# Side-chain recognition between a nanobody and RidA

The target is the enamine deaminase RidA.

Target sequence: MSIKFCNPKNVPMPAAGYSNLAIIPANRRLLVLAGQIGNIMNGDILDGIEAQYHQALDNINSIVLSEGGTFKDVARITIFLTEKPDNALIKKSNKHYFSEQPPAMSWIYVSELFRPDVKVEIEAIAAVN

Starting nanobody, numbered sequentially along the chain: DVQLVESGGGLVHPGGSLRLSCAASGRTFSDYSMGWFRQAPGKDREFVAAIDSIGIAKYYADSVQGRFTISRDNDKNSVYLQMNSLKPEDTAVYYCAAALSSRLLLLQSEYDYWGRGTQVTVSS

Here is the predicted structure of the unmutated complex.
């Protein structure tokens, strides 16, 4: 049932806490998520990029839960940020959501997102039964 | 179960500051999301601030945004509310609340454990 995360021996090891490859088993439903931002149920966006990062992961987790998965079923995330966050707080959020085998990832700094108060947006692809 | 005890309330002049503390005992504090609520005489209890179980996500009612700061110290099993620039409208009994959840929780119905409250009075 689970996605296989691995680092093929013929490529360099990851430069940070991600997996180089996520292998989705056959006959799984692919979940393609819209980019998630740091908003809560009332629509407000949390203050601060680290809180927004954490909340965006929570929103991804909630979407995957709605289809019977957990964060282990997230194959890939793509993270867009408008500024450099506190690395220790990012690691704390990752530890909260990621299992021992982190998803495939891209970490990208951009000049702007769709609103000035949006500091992070995270796209995700997951696969569930 | 978790038991919650608030402290730090008192009488203060408008523009003053107070720091409320909420000490938790019982089960693992780091598994709980925490909130502060308040109730003025003759009014319904209202949301003030919330913090997630790991202390990264925080949210404030519009009426206190920029004046109040919620924080937590999981090593001391405590949550705090720093209240600056106090106004007479902040006069209320302040309640600490906890729920077994990692998420940021805004609704009083989401909280299972409540302290007995501490009185804050802002008066000339």
């Amino acid at each position: 049932m689970s996605i296989k995360f691995c680092n093929p021996k013929n490529v360099p090891m990851p430069a940070a806490g991600y997996s180089n490859l996520a292998i989705i088993p056959a006959n799984r439903r692919l979940l393609v998520l819209a980019g998630q931002i740091g908003n809560i149920m009332n629509g407000d966006i949390l203050d601060g990029i680290e809180a927004q990062y954490h909340q965006a992961l929570d929103n991804i987790n909630s979407i995957v839960l709605s289809e019977g998965g957990t964060f282990k079923d997230v194959a890939r995330i793509t993270i867009f940020l408008t500024e450099k966050p506190d690395n220790a707080l990012i690691k704390k959020s990752n530890k909260h959501y990621f299992s021992e085998q982190p998803p495939a990832m891209s970490w990208i700094y951009v000049s702007e997102l769709f609103r000035p108060d949006v500091k992070v947006e995270i796209e995700a692809i997951a696969a569930v039964n | 179960d978790v038991q919650l005890v608030e402290s730090g309330g008192g009488l203060v002049h408008p523009g003053g500051s107070l720091r409320l503390s909420c000490a938790a005992s019982g089960r693992t504090f780091s598994d709980y999301s925490m909130g502060w609520f308040r109730q003025a005489p003759g009014k319904d209890r209202e949301f003030v601030a919330a913090i997630d179980s790991i202390g990264i996500a925080k949210y404030y009612a519009d009426s206190v945004q920029g004046r109040f700061t919620i924080s937590r110290d999981n090593d001391k099993n405590s949550v705090y509310l720093q209240m600056n620039s106090l106004k007479p409208e902040d006069t209320a009994v302040y309640y600490c609340a906890a729920a077994l959840s990692s998420r940021l929780l805004l609704l009083q119905s989401e909280y299972d454990y409540w302290g007995r409250g501490t009185q804050v009075t802002v008066s000339s």

All structures and changes in binding described here are predictions from a computational model, not measurements.

(1) D52L+Y59W+L104R is strongly disfavored by the calculation. In the starting binder, CDR2 residue D52 hydrogen-bonds to target H54. Binder Y59 lies against I40, D44 and L46 in a target loop and hydrogen-bonds to N42 and D44, while L104 in CDR3 also touches target L46. The variant cannot be placed reliably. Losing polar partners and bringing a charge beside a leucine are both plausible costs, and the start remains the working design.

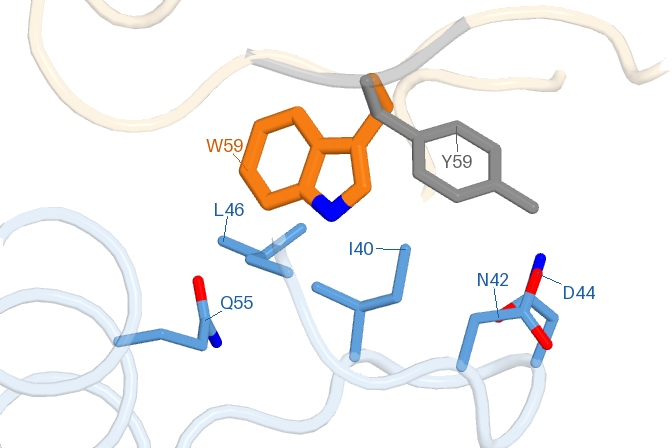
Y59W laid onto the earlier pose near target I40, N42, D44 and L46, with the old side chain gray, the new one orange and target residues blue. The close-ups each come from a single predicted structure, whose polar contacts are dashed; the text follows the consensus of the predictions, so the two can differ.

(2) D52N+I54L+R103Y is a far poorer predicted binder and is set aside. Binder I54, in CDR2, nestles against the target's helical residues H54, K92 and H96, with a backbone hydrogen bond to K92. Binder R103, in CDR3, forms a salt bridge with target D58. The edits remove two charges and reshape a hydrophobic contact, but without a dependable pose the cause stays open.

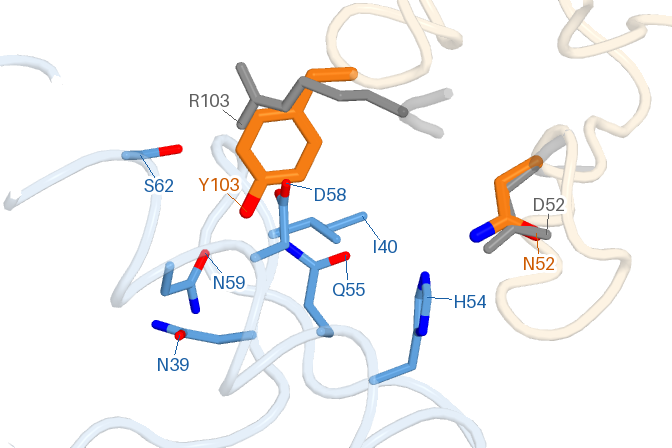
R103Y and D52N laid onto the earlier pose near target H54, Q55, D58 and S62.

(3) R103Y+L107K+Y111F is predicted to boost binding and becomes the working design. Y103 gives up the salt bridge but still rests against target D58, hydrogen-bonding to its backbone and to N61 and S62 along the same helix. This network may outweigh both an exposed ion pair and the bond from binder D52 to target H54, which also disappears. CDR3 positions 107 and 111 make no lasting target contact, yet may contribute: R103Y was also present in variant 2.

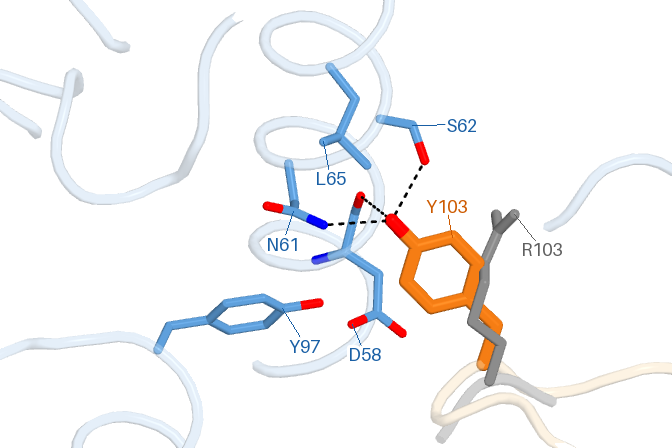
R103Y beside target D58, N61 and S62.

(4) With Y59F+L104F, predicted binding is much weaker, and the edits are dropped. Phenylalanine keeps the ring at binder position 59 but lacks the hydroxyl for bonding to target N42 and D44. At 104 it puts a broader group where leucine meets target L46. Either could matter, and no trustworthy complex emerges to distinguish them.

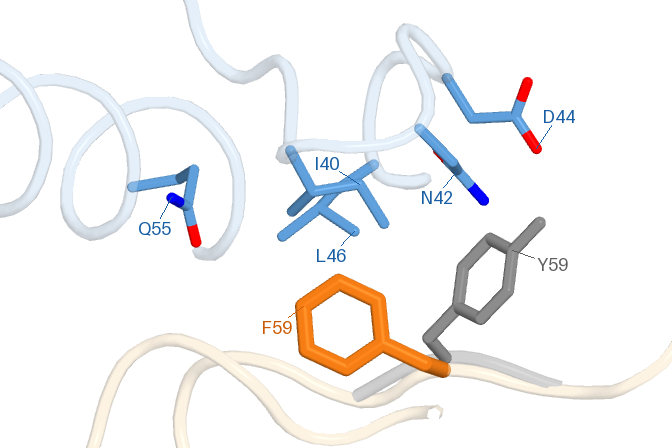
Y59F laid onto the earlier pose near target I40, N42, D44 and L46.

(5) The calculation heavily disfavors Y59R+Y103V, leaving the working design unchanged. Both binder tyrosines combine surface contact with hydrogen bonds, one at the target loop and one at the helix bearing D58. Valine is short and has no polar tip, so it probably cannot replace Y103, although the variant's pose is too uncertain to show this.

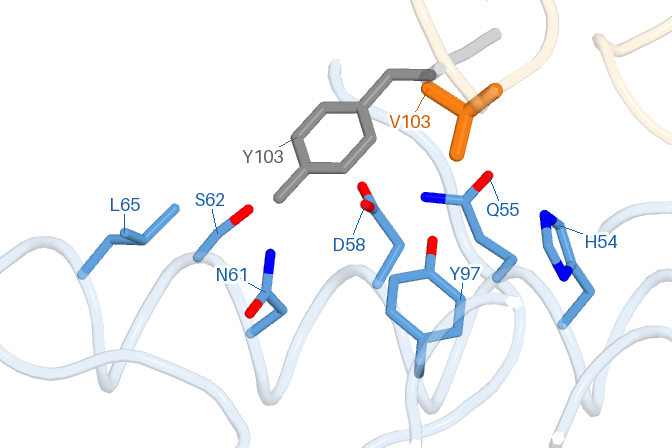
Y103V near target D58, N61 and S62.

(6) D52E+Y59R+Y103S leaves predicted binding about the same and is not adopted. Binder D52 sits close to the like charge of target D58, whereas the longer E52 touches and hydrogen-bonds to target H54. R59 forms a salt bridge with target D44 and keeps contact with I40, but loses N42 and L46. S103 retains a hydrogen bond to target D58. Gains and losses may cancel, and Y59R alone seems insufficient to explain variant 5.

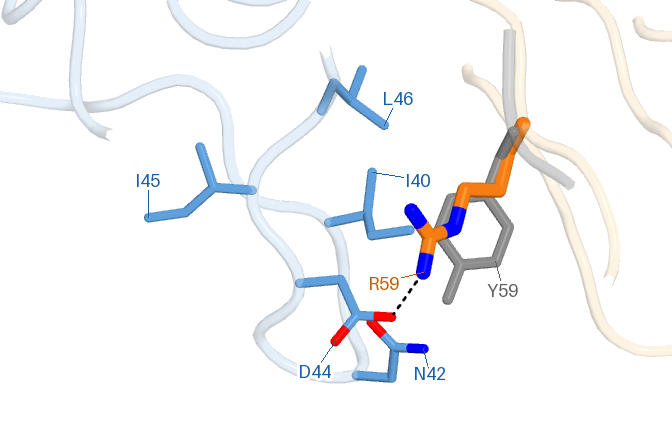
Y59R beside target I40, N42, D44 and L46.

(7) I54E+I56N is predicted to diminish binding sharply and is discarded. The two CDR2 isoleucines cover target H54 and K92, with I54 also reaching H96 and I56 reaching S93. Glutamate might seem a good partner for lysine, but histidine rings and the lysine stem also offer surface for nonpolar contact. The model finds no convincing pose, consistent with this patch preferring hydrocarbon side chains.

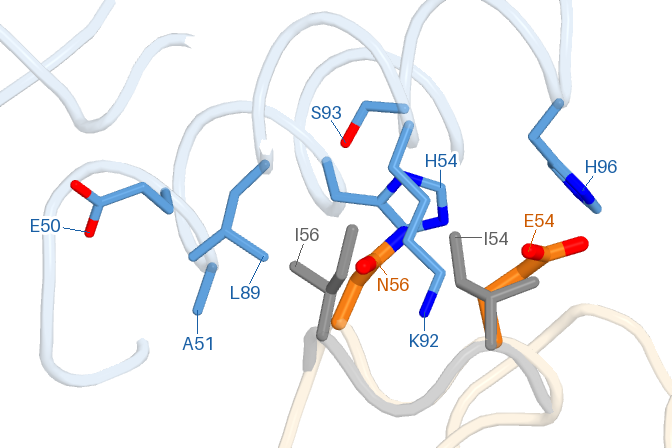
I56N and I54E laid onto the earlier pose near target H54, K92, S93 and H96.

(8) A57T+Y103W+L104Q gives a much poorer predicted binder and is not kept. Binder A57, in CDR2, only grazes target L46 and A51. Tryptophan lacks the hydroxyl of Y103, and glutamine makes the contact between binder 104 and target L46 polar. These are possible liabilities only, since the binding mode is unresolved.

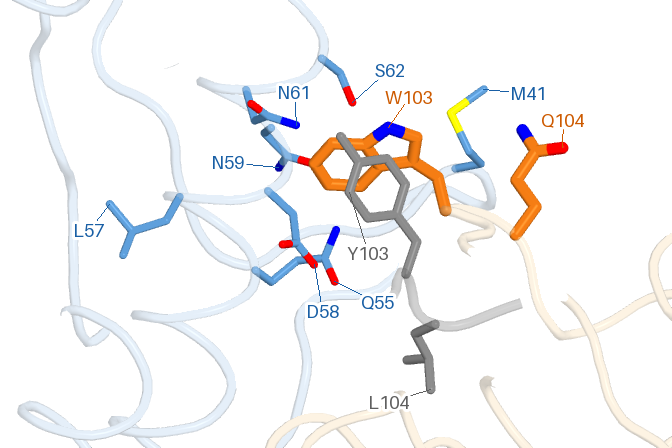
Y103W and L104Q laid onto the earlier pose near target Q55, D58, N61 and S62.

(9) Predicted binding is far weaker for A57N+S102R+Y103R, so the working design stands. Larger side chains replace two binder residues at the margin of contact: A57, and S102 in CDR3, which brushes target H96. The tyrosine that bonds to target D58, N61 and S62 is also removed. Crowding or loss of that network could be responsible, but no reliable structure is available.

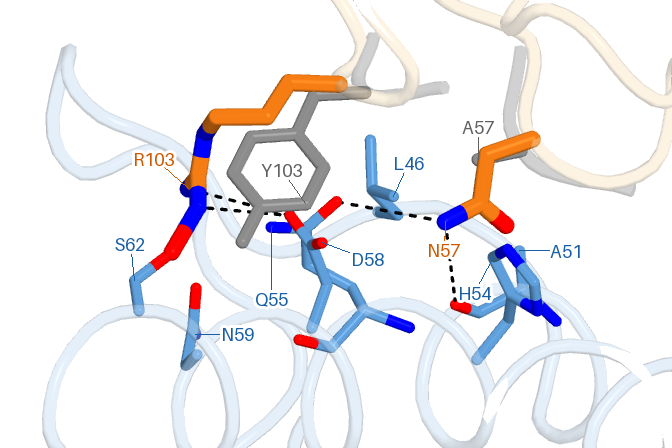
Y103R and A57N near target L46, A51, D58 and S62.

(10) D52S+A99G+Y103R is markedly disfavored by the calculation and is left behind. R103 restores the salt bridge to target D58 but gives up the bonds to N61 and S62. S52 removes a like charge near D58 without finding a partner, and glycine at the noncontacting position 99 may loosen CDR3. Binder I56 gains contact with target L89, which apparently does not compensate.

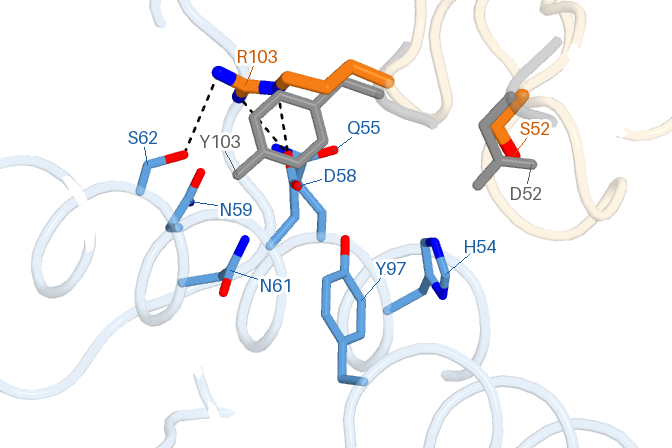
Y103R and D52S near target H54, D58, N61 and S62.

(11) Y59I+S102Y+Y103R is predicted to diminish binding greatly and is not retained. I59 keeps the nonpolar contacts with target I40 and L46 but cannot hydrogen-bond to N42 or D44. Y102 bonds to target N61 and leans against H96 and Y97, R103 pairs with D58, and binder D52 regains target H54. The new contacts seem not to make up for those of the tyrosines at 59 and 103.

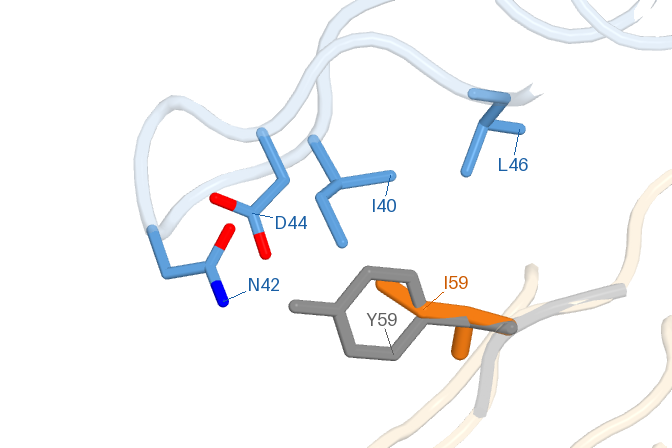
Y59I beside target I40, N42, D44 and L46.

(12) I54V+A57V yields a far poorer predicted binder, and neither edit is kept. Valine shortens the binder side chain that fits among target H54, K92 and H96, and enlarges the one near L46 and A51. The pose is uncertain, but as both edits are nonpolar, the result suggests that shape matters as well as hydrophobicity.

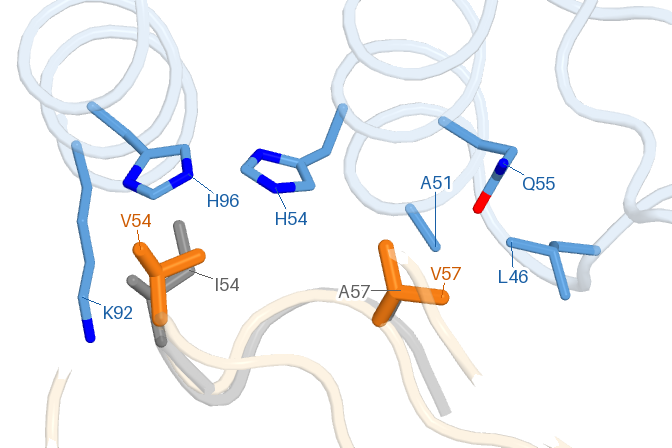
I54V and A57V near target L46, A51, H54, K92 and H96.

(13) L100N+L106I is favored by the calculation and enters the working design. In CDR3, L106 touches only target I40, whereas I106 also reaches N42, perhaps because its earlier branch point suits the loop. Binder I56 picks up target L89. Position 100 makes no persistent target contact with either residue, so any effect there is presumably indirect, and the two edits cannot be credited separately.

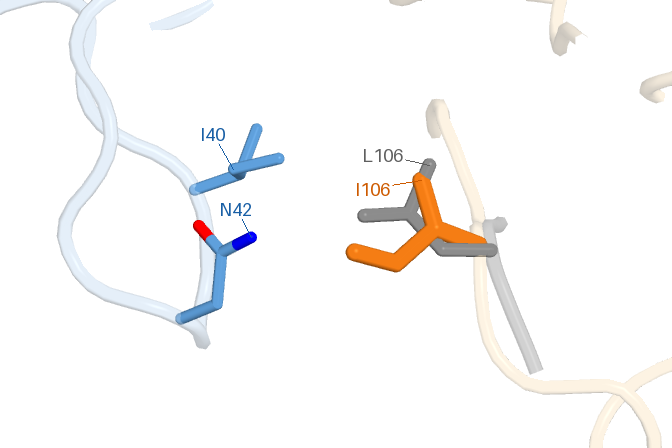
L106I beside target I40 and N42.

(14) With S53R+S102V+Y103L, predicted binding is much weaker, and the working design stays. R53 in CDR2 turns a glancing contact with target H96 into a hydrogen bond, and V102 meets target L65. L103, however, touches target M41 in place of the tyrosine's bonds to D58, N61 and S62, while binder L104 shifts from target L46 to I40. The pattern suggests that CDR3 has slipped from its seat.

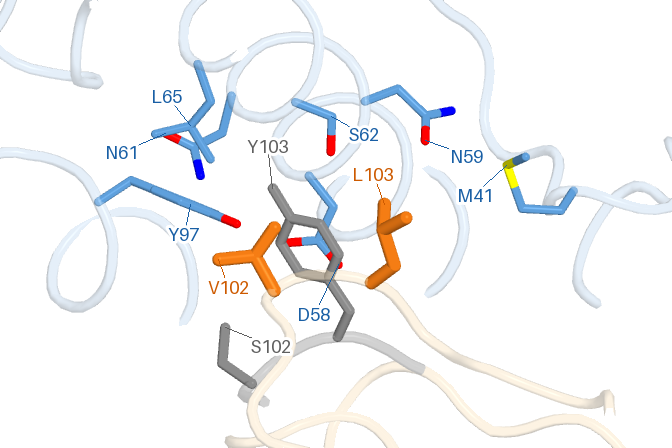
Y103L and S102V near target M41, D58, N61, S62 and L65.

(15) The calculation strongly disfavors D52S+S102N+L104F, which is dropped. In the working design, binder D52 again hydrogen-bonds to target H54, S102 skims H96 and L104 contacts L46. The variant has no credible pose. It is the second such result with F104, hinting at poor tolerance for a ring there, though other edits are present both times.

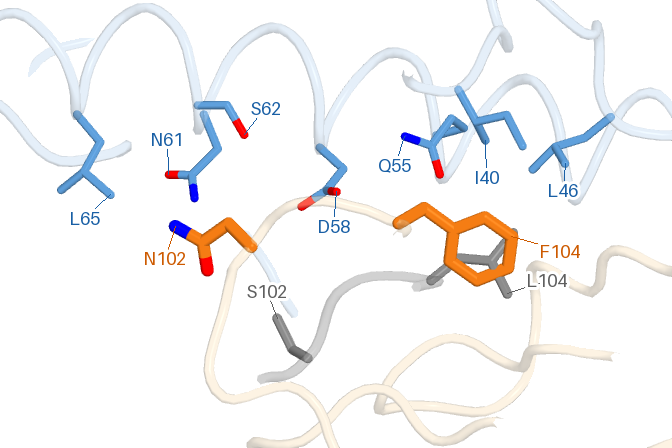
L104F and S102N near target I40, L46, D58 and N61.

(16) S53W+Y103R+I106L is a much poorer predicted binder and goes no further. W53 lies against target H96 and hydrogen-bonds to it. R103 pairs with target D58 and bonds to S62 but misses N61, and L106 keeps only a faint touch on target I40 and N42. The looser CDR3 contacts probably cost more than the tryptophan adds.

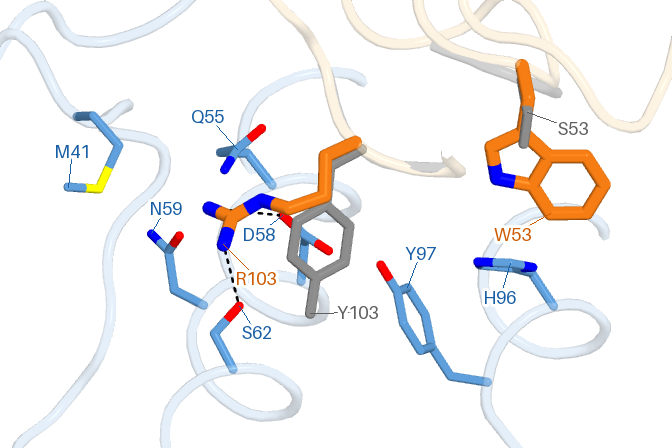
Y103R and S53W near target D58, S62 and H96.

(17) D52N+I54L+D112N is predicted to boost binding and is carried forward. N52 removes the negative charge near target D58, though it now only grazes H54. L54 preserves the contacts with target H54, K92 and H96 and the backbone bond to K92, while binder I56 loses target L89. N112 in CDR3 has no stable target contact. Relief of repulsion is a plausible reason, but D52N and I54L also appear in variant 2, so the surrounding sequence seems to matter.

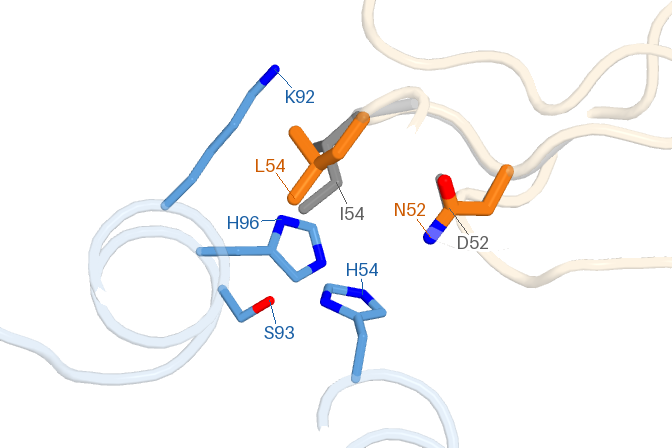
I54L and D52N near target H54, K92 and H96.

(18) Predicted binding is weaker for L54I+Y103R+K107A, and the edits are not adopted. I54 makes the same contacts as leucine, and position 107 stays clear of the target. R103 merely rests against target D58, without the tyrosine's hydrogen bonds. That loss is the likeliest explanation, despite binder N52 gaining a bond to target H54 and I56 regaining L89.

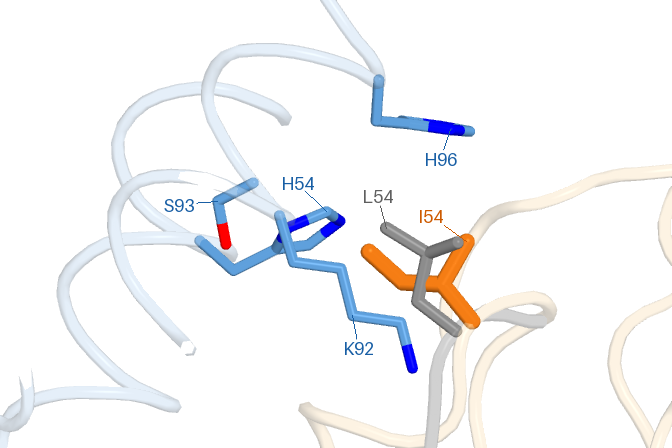
L54I beside target H54, K92 and H96.

The best design overall is variant 17, which carries D52N+I54L+L100N+R103Y+L106I+L107K+Y111F+D112N. It is a far better predicted binder than the start, and its interface is modelled with confidence.

Final sequence: DVQLVESGGGLVHPGGSLRLSCAASGRTFSDYSMGWFRQAPGKDREFVAAINSLGIAKYYADSVQGRFTISRDNDKNSVYLQMNSLKPEDTAVYYCAAANSSYLLIKQSEFNYWGRGTQVTVSS

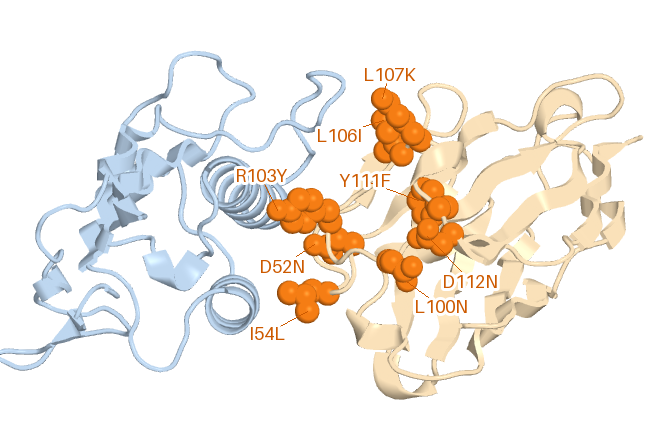
The final complex, with the target pale blue, the binder pale orange and side chains that differ from the start as orange spheres.

The predictions favor a binder that holds three neighboring patches of RidA. At the helix bearing target D58, N61 and S62, they favor tyrosine at binder 103, which combines surface contact with hydrogen bonds. Every return to arginine accompanies weaker predicted binding. At the target loop, they favor Y59, with a ring for I40 and L46 and a hydroxyl for N42 and D44, flanked by aliphatic L104 against L46 and I106 against I40 and N42. Arginine at 59 with serine at 103 only breaks even, in a variant that also has E52. At the remaining helical patch, they favor leucine or isoleucine at binder 54 to cover target H54, K92 and H96, and I56 against target E50 and K92. Neutral N52 suits the final sequence, possibly by avoiding repulsion from target D58.

The calculation disfavors variants that make binder 54, 56 or 104 polar, put a ring at 104, leave 59 or 103 without a polar group, or enlarge the marginal residues at 53, 57 and 102. Because every variant combines edits, these are tendencies rather than isolated effects, and the visible contacts do not explain what positions 100, 107, 111 and 112 contribute.